The site on this dephospho-CoA kinase posed a mixed chemical problem: patches of leucine, isoleucine and aromatic side chains lay among arginines and polar helix faces. A binder had to cover the greasy surfaces without leaving charges buried and unpaired.

Target sequence: MNNHTRIIGLTGGIGTGKTTVSNYLASQYQLPVLDADIFAREAVQTGSPILREIFERYGDRVKLPNNHLNRQALGEIIFNNTAEKRWLESKIHPYVRSRFSEELAQLDINTIVFVIPLLFEANLTHLVTEIWVVSCDRAQQIQRLQQRNGLTTAQAINRIDSQIPLAEKIAKADVALDNNSTLEKLFIQIDEALKRKDTELN

Starting minibinder, 85 residues: MSLRPIVEDFSEELFDLLDLVKIFRKKKKSAKAIQILFFQLKKYVLDDKPNDKAIEVLELLLDIYKEQGMDTKEVEEEIKEVKSR

Folding the sequences together gives this model.
Amino acid sequence: MNNHTRIIGLTGGIGTGKTTVSNYLASQYQLPVLDADIFAREAVQTGSPILREIFERYGDRVKLPNNHLNRQALGEIIFNNTAEKRWLESKIHPYVRSRFSEELAQLDINTIVFVIPLLFEANLTHLVTEIWVVSCDRAQQIQRLQQRNGLTTAQAINRIDSQIPLAEKIAKADVALDNNSTLEKLFIQIDEALKRKDTELN
Amino acid sequence: MSLRPIVEDFSEELFDLLDLVKIFRKKKKSAKAIQILFFQLKKYVLDDKPNDKAIEVLELLLDIYKEQGMDTKEVEEEIKEVKSR
């Protein structure tokens, strides 16, 4: 009976610290963490059926000499051609959903974390029972992208502004986690959100 | 929907991981620190061009293994393997 499973959809803006939250949930609470980006990468590993379809469609243009995927070449195709992007999505999305279902069916646990960075942008909120948004100030997002990813200020701004505004995500969330301060203050919020139950008057 | 995980190497922010690991090491919770590092390593192992961040995670695992008196052979072998890619 799957109607009691708490599925936490973990998302937030780029550079807000989603990785810190997912790692804390896994390590402190031993919760299963299912990551949509990991499943997407699995879908195109060497030897996969989807990678063979990609090679059949695009030929040697997207192959490296070792039969690995030339990711840069594939990226140029799909970012310049919406029809090809949609074709690739039509192969990847069912695989990711299948992997989520497969992992969920193997778990005998009441709470599961699904990391979906583009939960709102990809219209995937129906996959989860509870939405957690990790947030921080725009200035901190920029600083973190510059320091951690080596982006210029203009590049960081472009990445932040390519996503749905963080304020809109927070408005739709069941839990908003503020990552502007210390990790200890972030952990307190996580601990409280996991213990959360229906509110009762005192 | 983003296809960035398919067309780019993982650009995971190691900074968040390092701070969390430091907190658990200070609290003498090395098993949790190790678990975090293995979770992060799983993301980097899926890259077909292993990067400096995977090596950084493995070297931090090695440090923790040495501190705890654990057998370091498998971690040292993995570092060599990743560097040979």
């Amino acid at each position: 009976m799957n109607n009691h499973t708490r599925i936490i959809g973990l998302t937030g803006g780029i550079g807000t610290g989603k990785t810190t939250v997912s790692n804390y949930l896994a390590s402190q609470y031993q919760l299963p963490v299912l990551d949509a980006d990991i499943f997407a990468r699995e879908a195109v590993q060497t030897g996969s059926p989807i990678l063979r379809e990609i090679f059949e469609r695009y030929g040697d243009r997207v192959k490296l000499p070792n039969n690995h995927l030339n990711r840069q070449a594939l990226g140029e195709i799909i970012f310049n051609n919406t029809a090809e992007k949609r074709w690739l999505e039509s192969k990847i999305h069912p695989y990711v959903r299948s992997r989520f279902s497969e992992e969920l069916a193997q778990l005998d646990i009441n709470t599961i974390v699904f990391v979906i960075p583009l939960l709102f942008e990809a219209n995937l909120t129906h996959l989860v029972t509870e939405i957690w948004v990790v947030s921080c100030d725009r200035a901190q997002q920029i600083q973190r992208l510059q320091q951690r990813n080596g982006l210029t200020t203009a590049q960081a701004i472009n990445r932040i502004d390519s996503q749905i505004p963080l304020a809109e995500k927070i408005a739709k969330a069941d839990v908003a986690l503020d990552n502007n301060s210390t990790l200890e203050k972030l952990f307190i919020q996580i601990d409280e959100a996991l213990k959360r139950k229906d509110t009762e008057l005192n | 929907m983003s296809l960035r995980p398919i067309v780019e190497d993982f650009s995971e922010e190691l900074f968040d991981l390092l701070d969390l690991v430091k907190i658990f090491r200070k609290k003498k919770k090395s098993a949790k620190a190790i678990q975090i590092l293995f979770f992060q390593l799983k993301k980097y192992v899926l890259d077909d061009k292993p990067n400096d961040k995977a090596i950084e995670v493995l070297e931090l695992l090695l440090d923790i293994y040495k501190e705890q008196g654990m057998d370091t052979k498998e971690v040292e072998e993995e570092i060599k393997e990743v560097k040979s890619r």

All structures and outcomes here were computed, and no experiment supports them. Each trial was compared with the reference, the best design up to that point.

Alanine in place of the binder's Met1 left the score essentially level, and the reference stayed. Methionine had rested against target His93 and Leu124, whereas alanine only grazed Leu118. Those terminal contacts appeared dispensable.

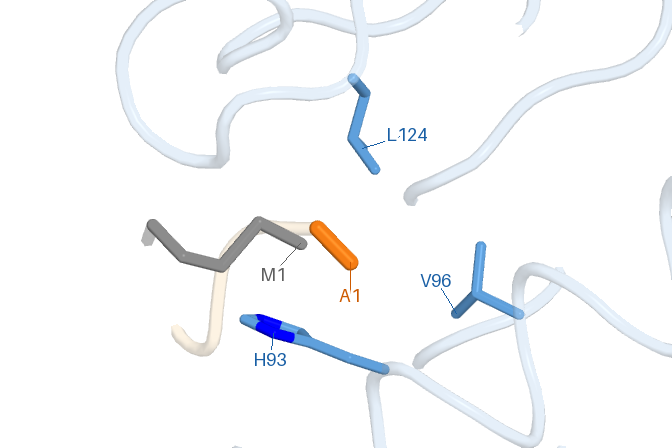
Alanine in place of Met1 near target His93, Val96 and Leu124, with the old binder laid onto the new pose (old side chain gray, new orange, target residues blue). The close-ups each come from a single predicted structure, whose polar contacts are dashed; the discussion ignores those that don't recur across predictions.

Tryptophan in place of the binder's Asp9 was disfavored by the calculation and dropped. The loop aspartate had only brushed target Arg41, and the variant could not be placed reliably. So faint a contact did not explain the loss.

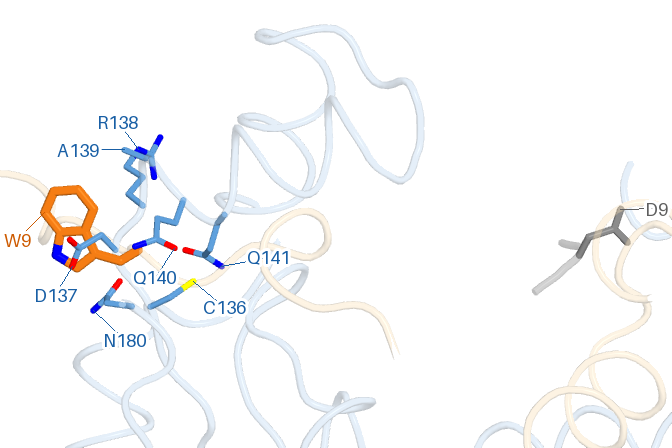
Tryptophan in place of Asp9, with the variant laid onto the earlier pose and target Cys136 to Gln141 and Asn180 drawn.

With valine in place of the binder's Leu46, the modelled interface deteriorated. The loop leucine had lain against target Ile38 and Arg41; the variant had no dependable pose. Valine may have been too short to reach them.

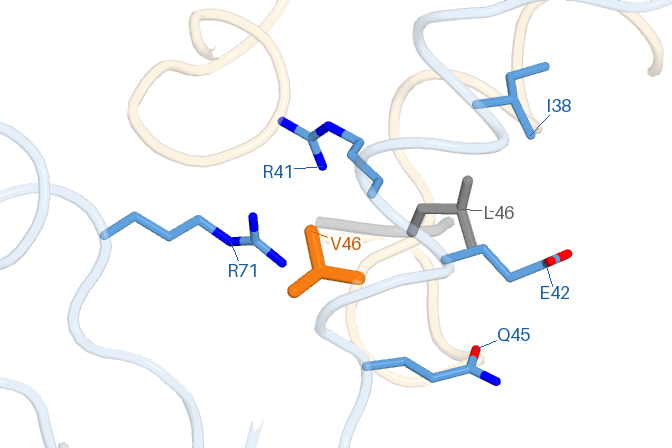
Valine in place of Leu46, with target Ile38, Arg41 and Glu42.

Methionine in place of the same Leu46 was superior by the score and became the reference. It kept target Ile38 and Arg41, added Glu42, and formed a backbone hydrogen bond to Arg41. A longer, flexible side chain plausibly fitted better along the carbon stems of these charged residues.

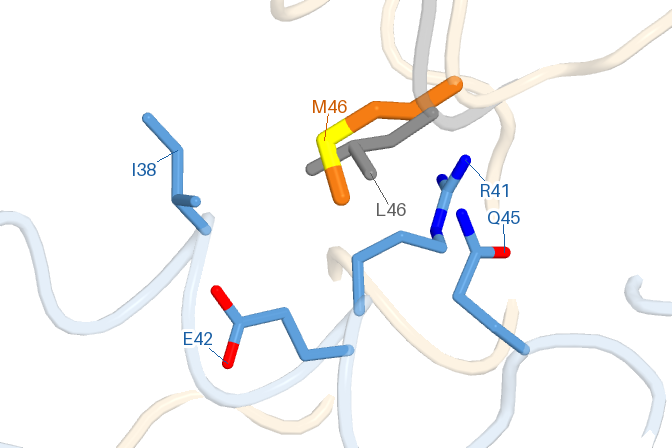
Methionine in place of Leu46, with target Ile38, Arg41, Glu42 and Gln45.

The next trial put phenylalanine in place of the binder's Ile6 and leucine in place of Val7, and proved inferior by the score. Ile6 had nestled against target Ala40, Val44 and Ile92, and Val7 against Leu74, Gly75 and Ile78. No reliable pose emerged. Added bulk may have crowded this hydrophobic patch, though neither swap was tested alone.

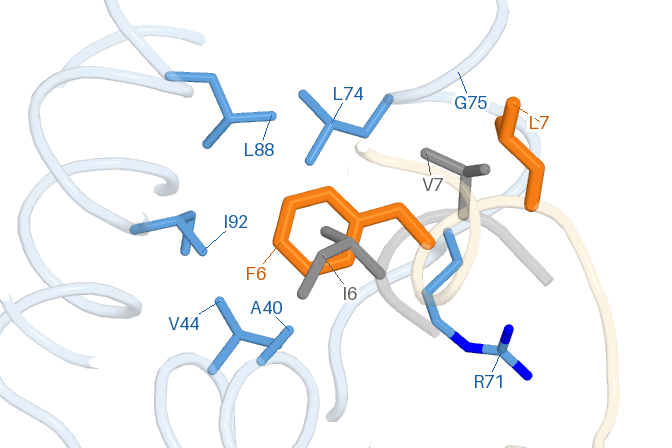
Phenylalanine in place of Ile6 and leucine in place of Val7, with target Ala40, Val44, Leu74, Gly75 and Ile92.

Tryptophan in place of Glu13 and aspartate in place of Phe24, both in the binder's first helix, were strongly disfavored. Glu13 had skimmed target Arg148, while Phe24 had leaned on target Tyr24. The variant's placement was uncertain. Trading an aromatic contact for a charge was a plausible cost, but the tryptophan could also have contributed.

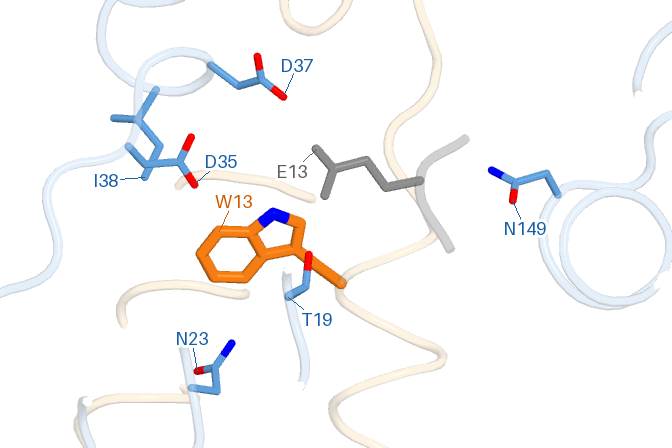
Tryptophan in place of Glu13, with the variant laid onto the earlier pose, near target Thr19, Asn23 and Asp37.

Glutamate in place of the binder's Ile23 made no appreciable difference to the score and was not retained. Isoleucine had touched target Leu183 and Phe187; glutamate kept only Leu183 and approached the like-charged Glu184. New links elsewhere, from binder Gln40 to target Asn23 and binder Asp47 to target Arg71, may have compensated.

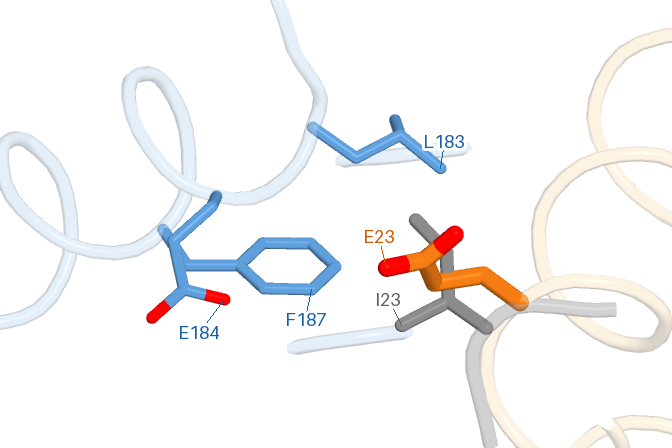
Glutamate in place of Ile23, with target Leu183, Glu184 and Phe187.

The calculation disfavored proline in place of the binder's Asp48. The aspartate had hydrogen-bonded to target His68, and the variant lacked a trustworthy pose. Proline could not supply that side-chain bond and may also have constrained the loop.

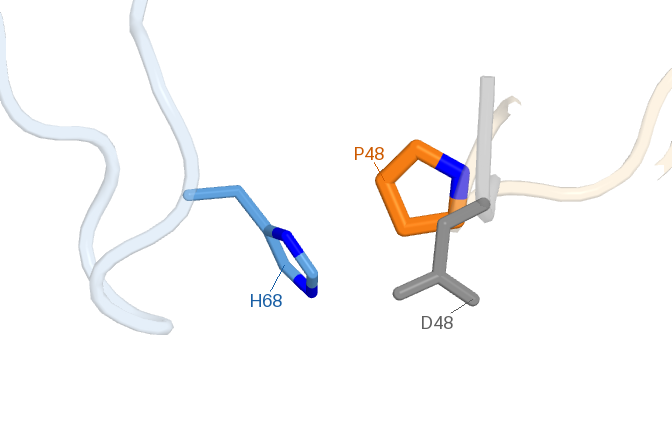
Proline in place of Asp48, with target His68.

Serine in place of the binder's Asp16 was inferior by the score. This first-helix aspartate had formed a salt bridge with target Arg148, which a short, neutral serine could not reproduce. That probably mattered, although the variant's pose was too uncertain to confirm it.

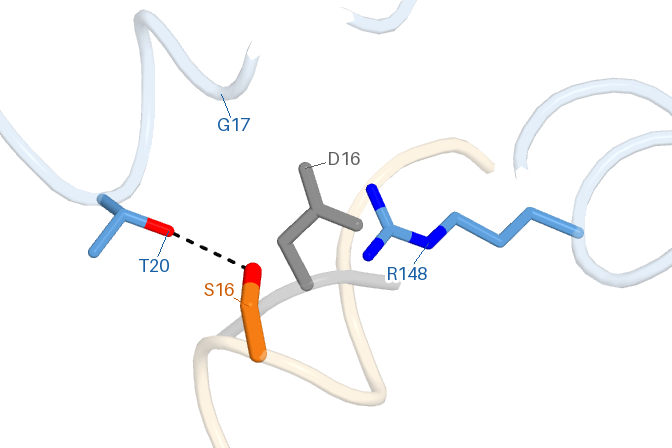
Serine in place of Asp16, with target Gly17, Thr20 and Arg148.

With lysine in place of Gln35 and methionine in place of Phe39, in the binder's second helix, the modelled interface improved greatly, and both swaps entered the reference. Glutamine had rested on target Ser27; lysine touched Ala26 and hydrogen-bonded to its backbone and to Gln30. Phenylalanine had contacted target Asn23 and Ile38, whereas methionine met Ala26. Flexible side chains may have seated the helix better, but the credit could not be divided.

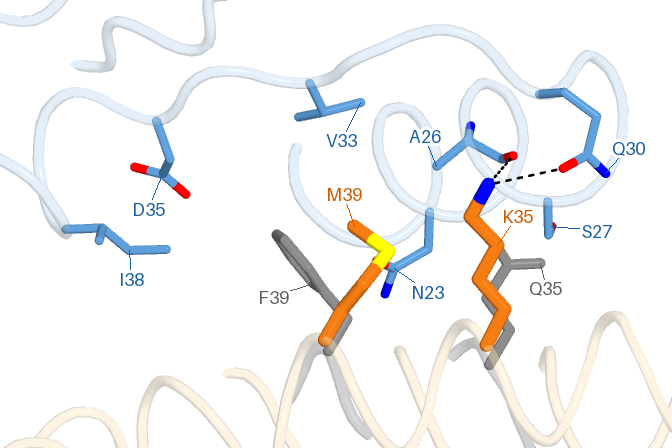
Lysine in place of Gln35 and methionine in place of Phe39, with target Asn23, Ala26, Ser27, Gln30 and Ile38.

Isoleucine in place of the binder's Phe24 was far inferior by the score. The ring had covered target Ser27 in this reference, and isoleucine hardly reached it. Neighboring binder Ile23 also lost target Phe187. Hydrophobicity alone seemed insufficient here, suggesting a need for the ring's reach and flat shape.

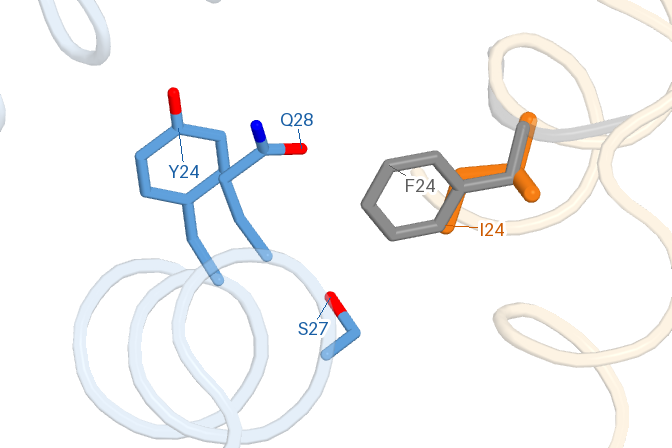
Isoleucine in place of Phe24, with target Tyr24, Ser27 and Gln28.

Glycine in place of the binder's Leu20, together with phenylalanine in place of Met46, made the modelled interface deteriorate sharply. Leucine had contacted target Asn23, Tyr24 and Phe187, while glycine merely grazed Leu183. Phenylalanine stayed beside target Arg41, Glu42 and Gln45 but gave up Ile38, and binder Lys35 lost its hydrogen bonds. Glycine probably left a gap and loosened the first helix, though its share was not isolated.

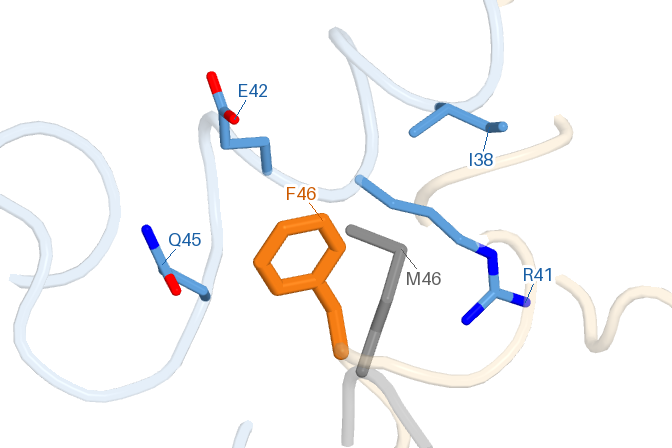
Phenylalanine in place of Met46, with target Ile38, Arg41, Glu42 and Gln45.

Serine in place of the binder's Pro5 was neither favored nor disfavored, so proline stayed. Serine kept the backbone hydrogen bond to target Arg41 and lost contact with Ala40, but gained a hydrogen bond to Asp37, apparently an even exchange.

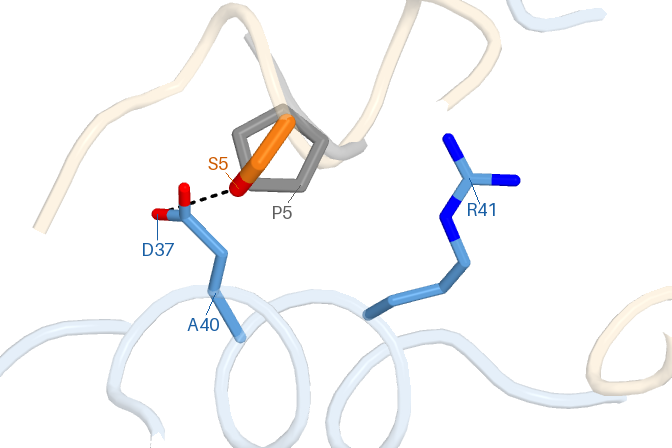
Serine in place of Pro5, with target Asp37, Ala40 and Arg41.

Aspartate in place of the binder's Glu8, paired with arginine in place of Lys35, was disfavored. The shorter acid lost the salt bridge to target Arg159. Arginine still bonded to the backbone of target Ala26 but no longer to Gln30. Both swaps preserved charge, so geometry presumably mattered at one position or both.

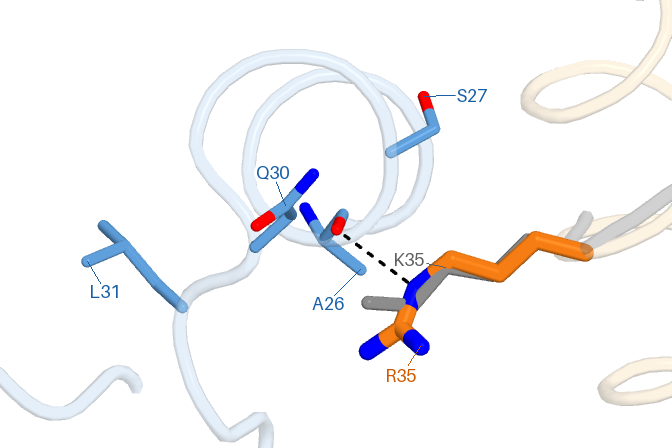
Arginine in place of Lys35, with target Ala26, Ser27 and Gln30.

The modelled interface deteriorated with aspartate in place of the binder's Glu12. Glutamate, in the first helix, had lain against target Asn149; aspartate made only glancing contact with it and Arg148. One fewer methylene likely left it short.

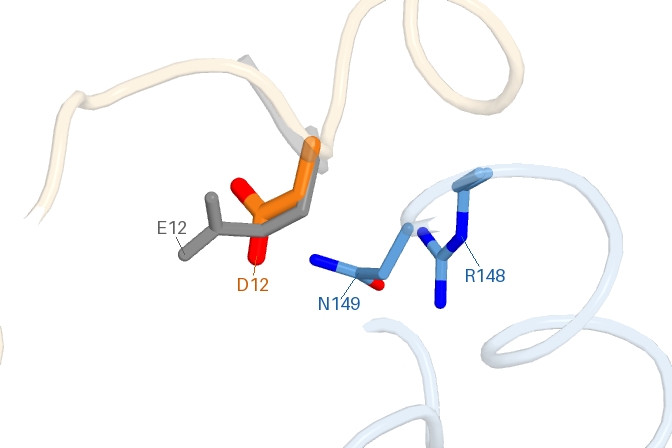
Aspartate in place of Glu12, with target Arg148 and Asn149.

Glutamine in place of the binder's Pro5 and tryptophan in place of Lys35 were together far inferior by the score, and no credible pose resulted. Proline had touched target Asp37 and Ala40, and lysine had bonded to Ala26 and Gln30. The bulky indole may have disrupted those bonds, but serine's earlier tolerance at position 5 did not clear glutamine.

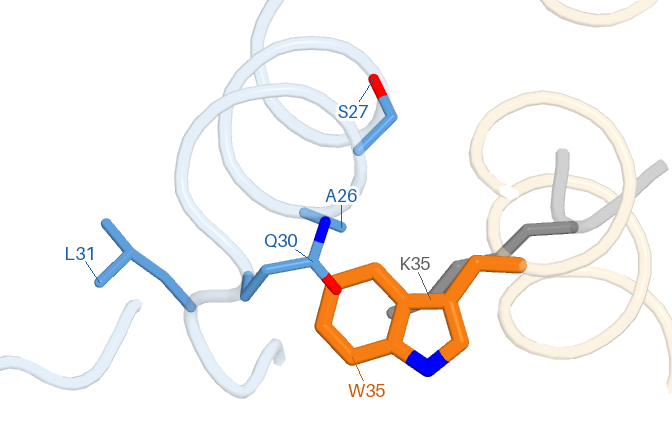
Tryptophan in place of Lys35, with target Ala26, Ser27 and Gln30.

Lysine in place of the binder's Ala33 was strongly favored and became the reference. The second-helix alanine had made no lasting contact. Lysine lay along target Ser27 and Gln28, with a backbone hydrogen bond to the former and another hydrogen bond to the latter. Elsewhere, binder Glu8 and Asp9 engaged target Arg71, so a broader resettling may have contributed.

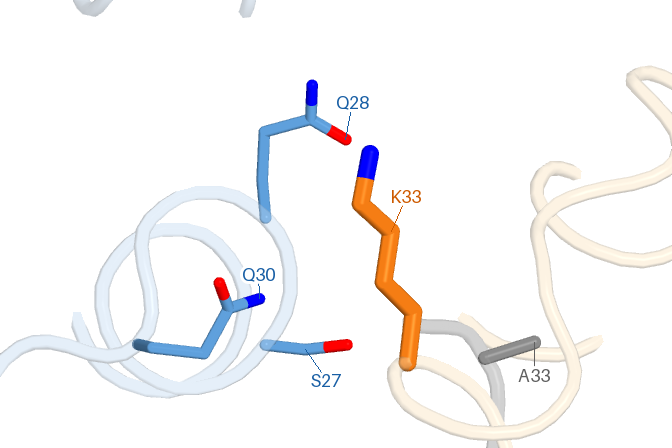
Lysine in place of Ala33, with the old binder laid onto the new pose, near target Ser27, Gln28 and Gln30.

This design, carrying Lys33, Lys35, Met39 and Met46, was the best overall. It was far superior to the start by the score, and its interface was predicted with confidence.

Final sequence: MSLRPIVEDFSEELFDLLDLVKIFRKKKKSAKKIKILFMQLKKYVMDDKPNDKAIEVLELLLDIYKEQGMDTKEVEEEIKEVKSR

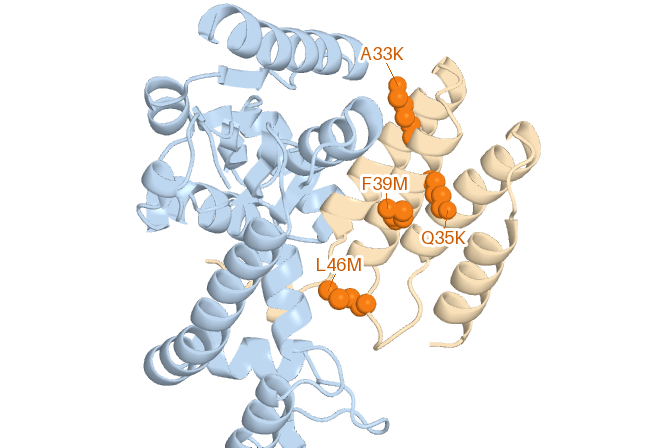
The final complex, with the target pale blue, the binder pale orange and side chains that differ from the start as orange spheres.

The predictions favored a binder with distinct hydrophobic and polar anchors. Its Leu3, Ile6 and Val7 covered the target patch around Val44, Leu74, Ile78 and Ile92, while Leu20 and an aromatic Phe24 met target Tyr24 and Phe187. Binder acids, notably Glu8, Asp16 and Asp48, paired with target Arg159, Arg148 and Arg71. Long, flexible side chains were favored at binder position 46, beside target Arg41, and at 33, beside target Ser27 and Gln28. Binder Lys35 and Met39 were favored as a pair, although neither kept a clear target contact in the final model. Binder positions 1, 5 and 23 each tolerated a swap. The calculation argued against shortening the side chains at 12, 16 and 46, removing the ring at 24, or introducing tryptophan at 9 or proline at 48. Less certainly, because they came from paired swaps, it also argued against extra bulk at 6, 7 and 35 and against glycine at 20.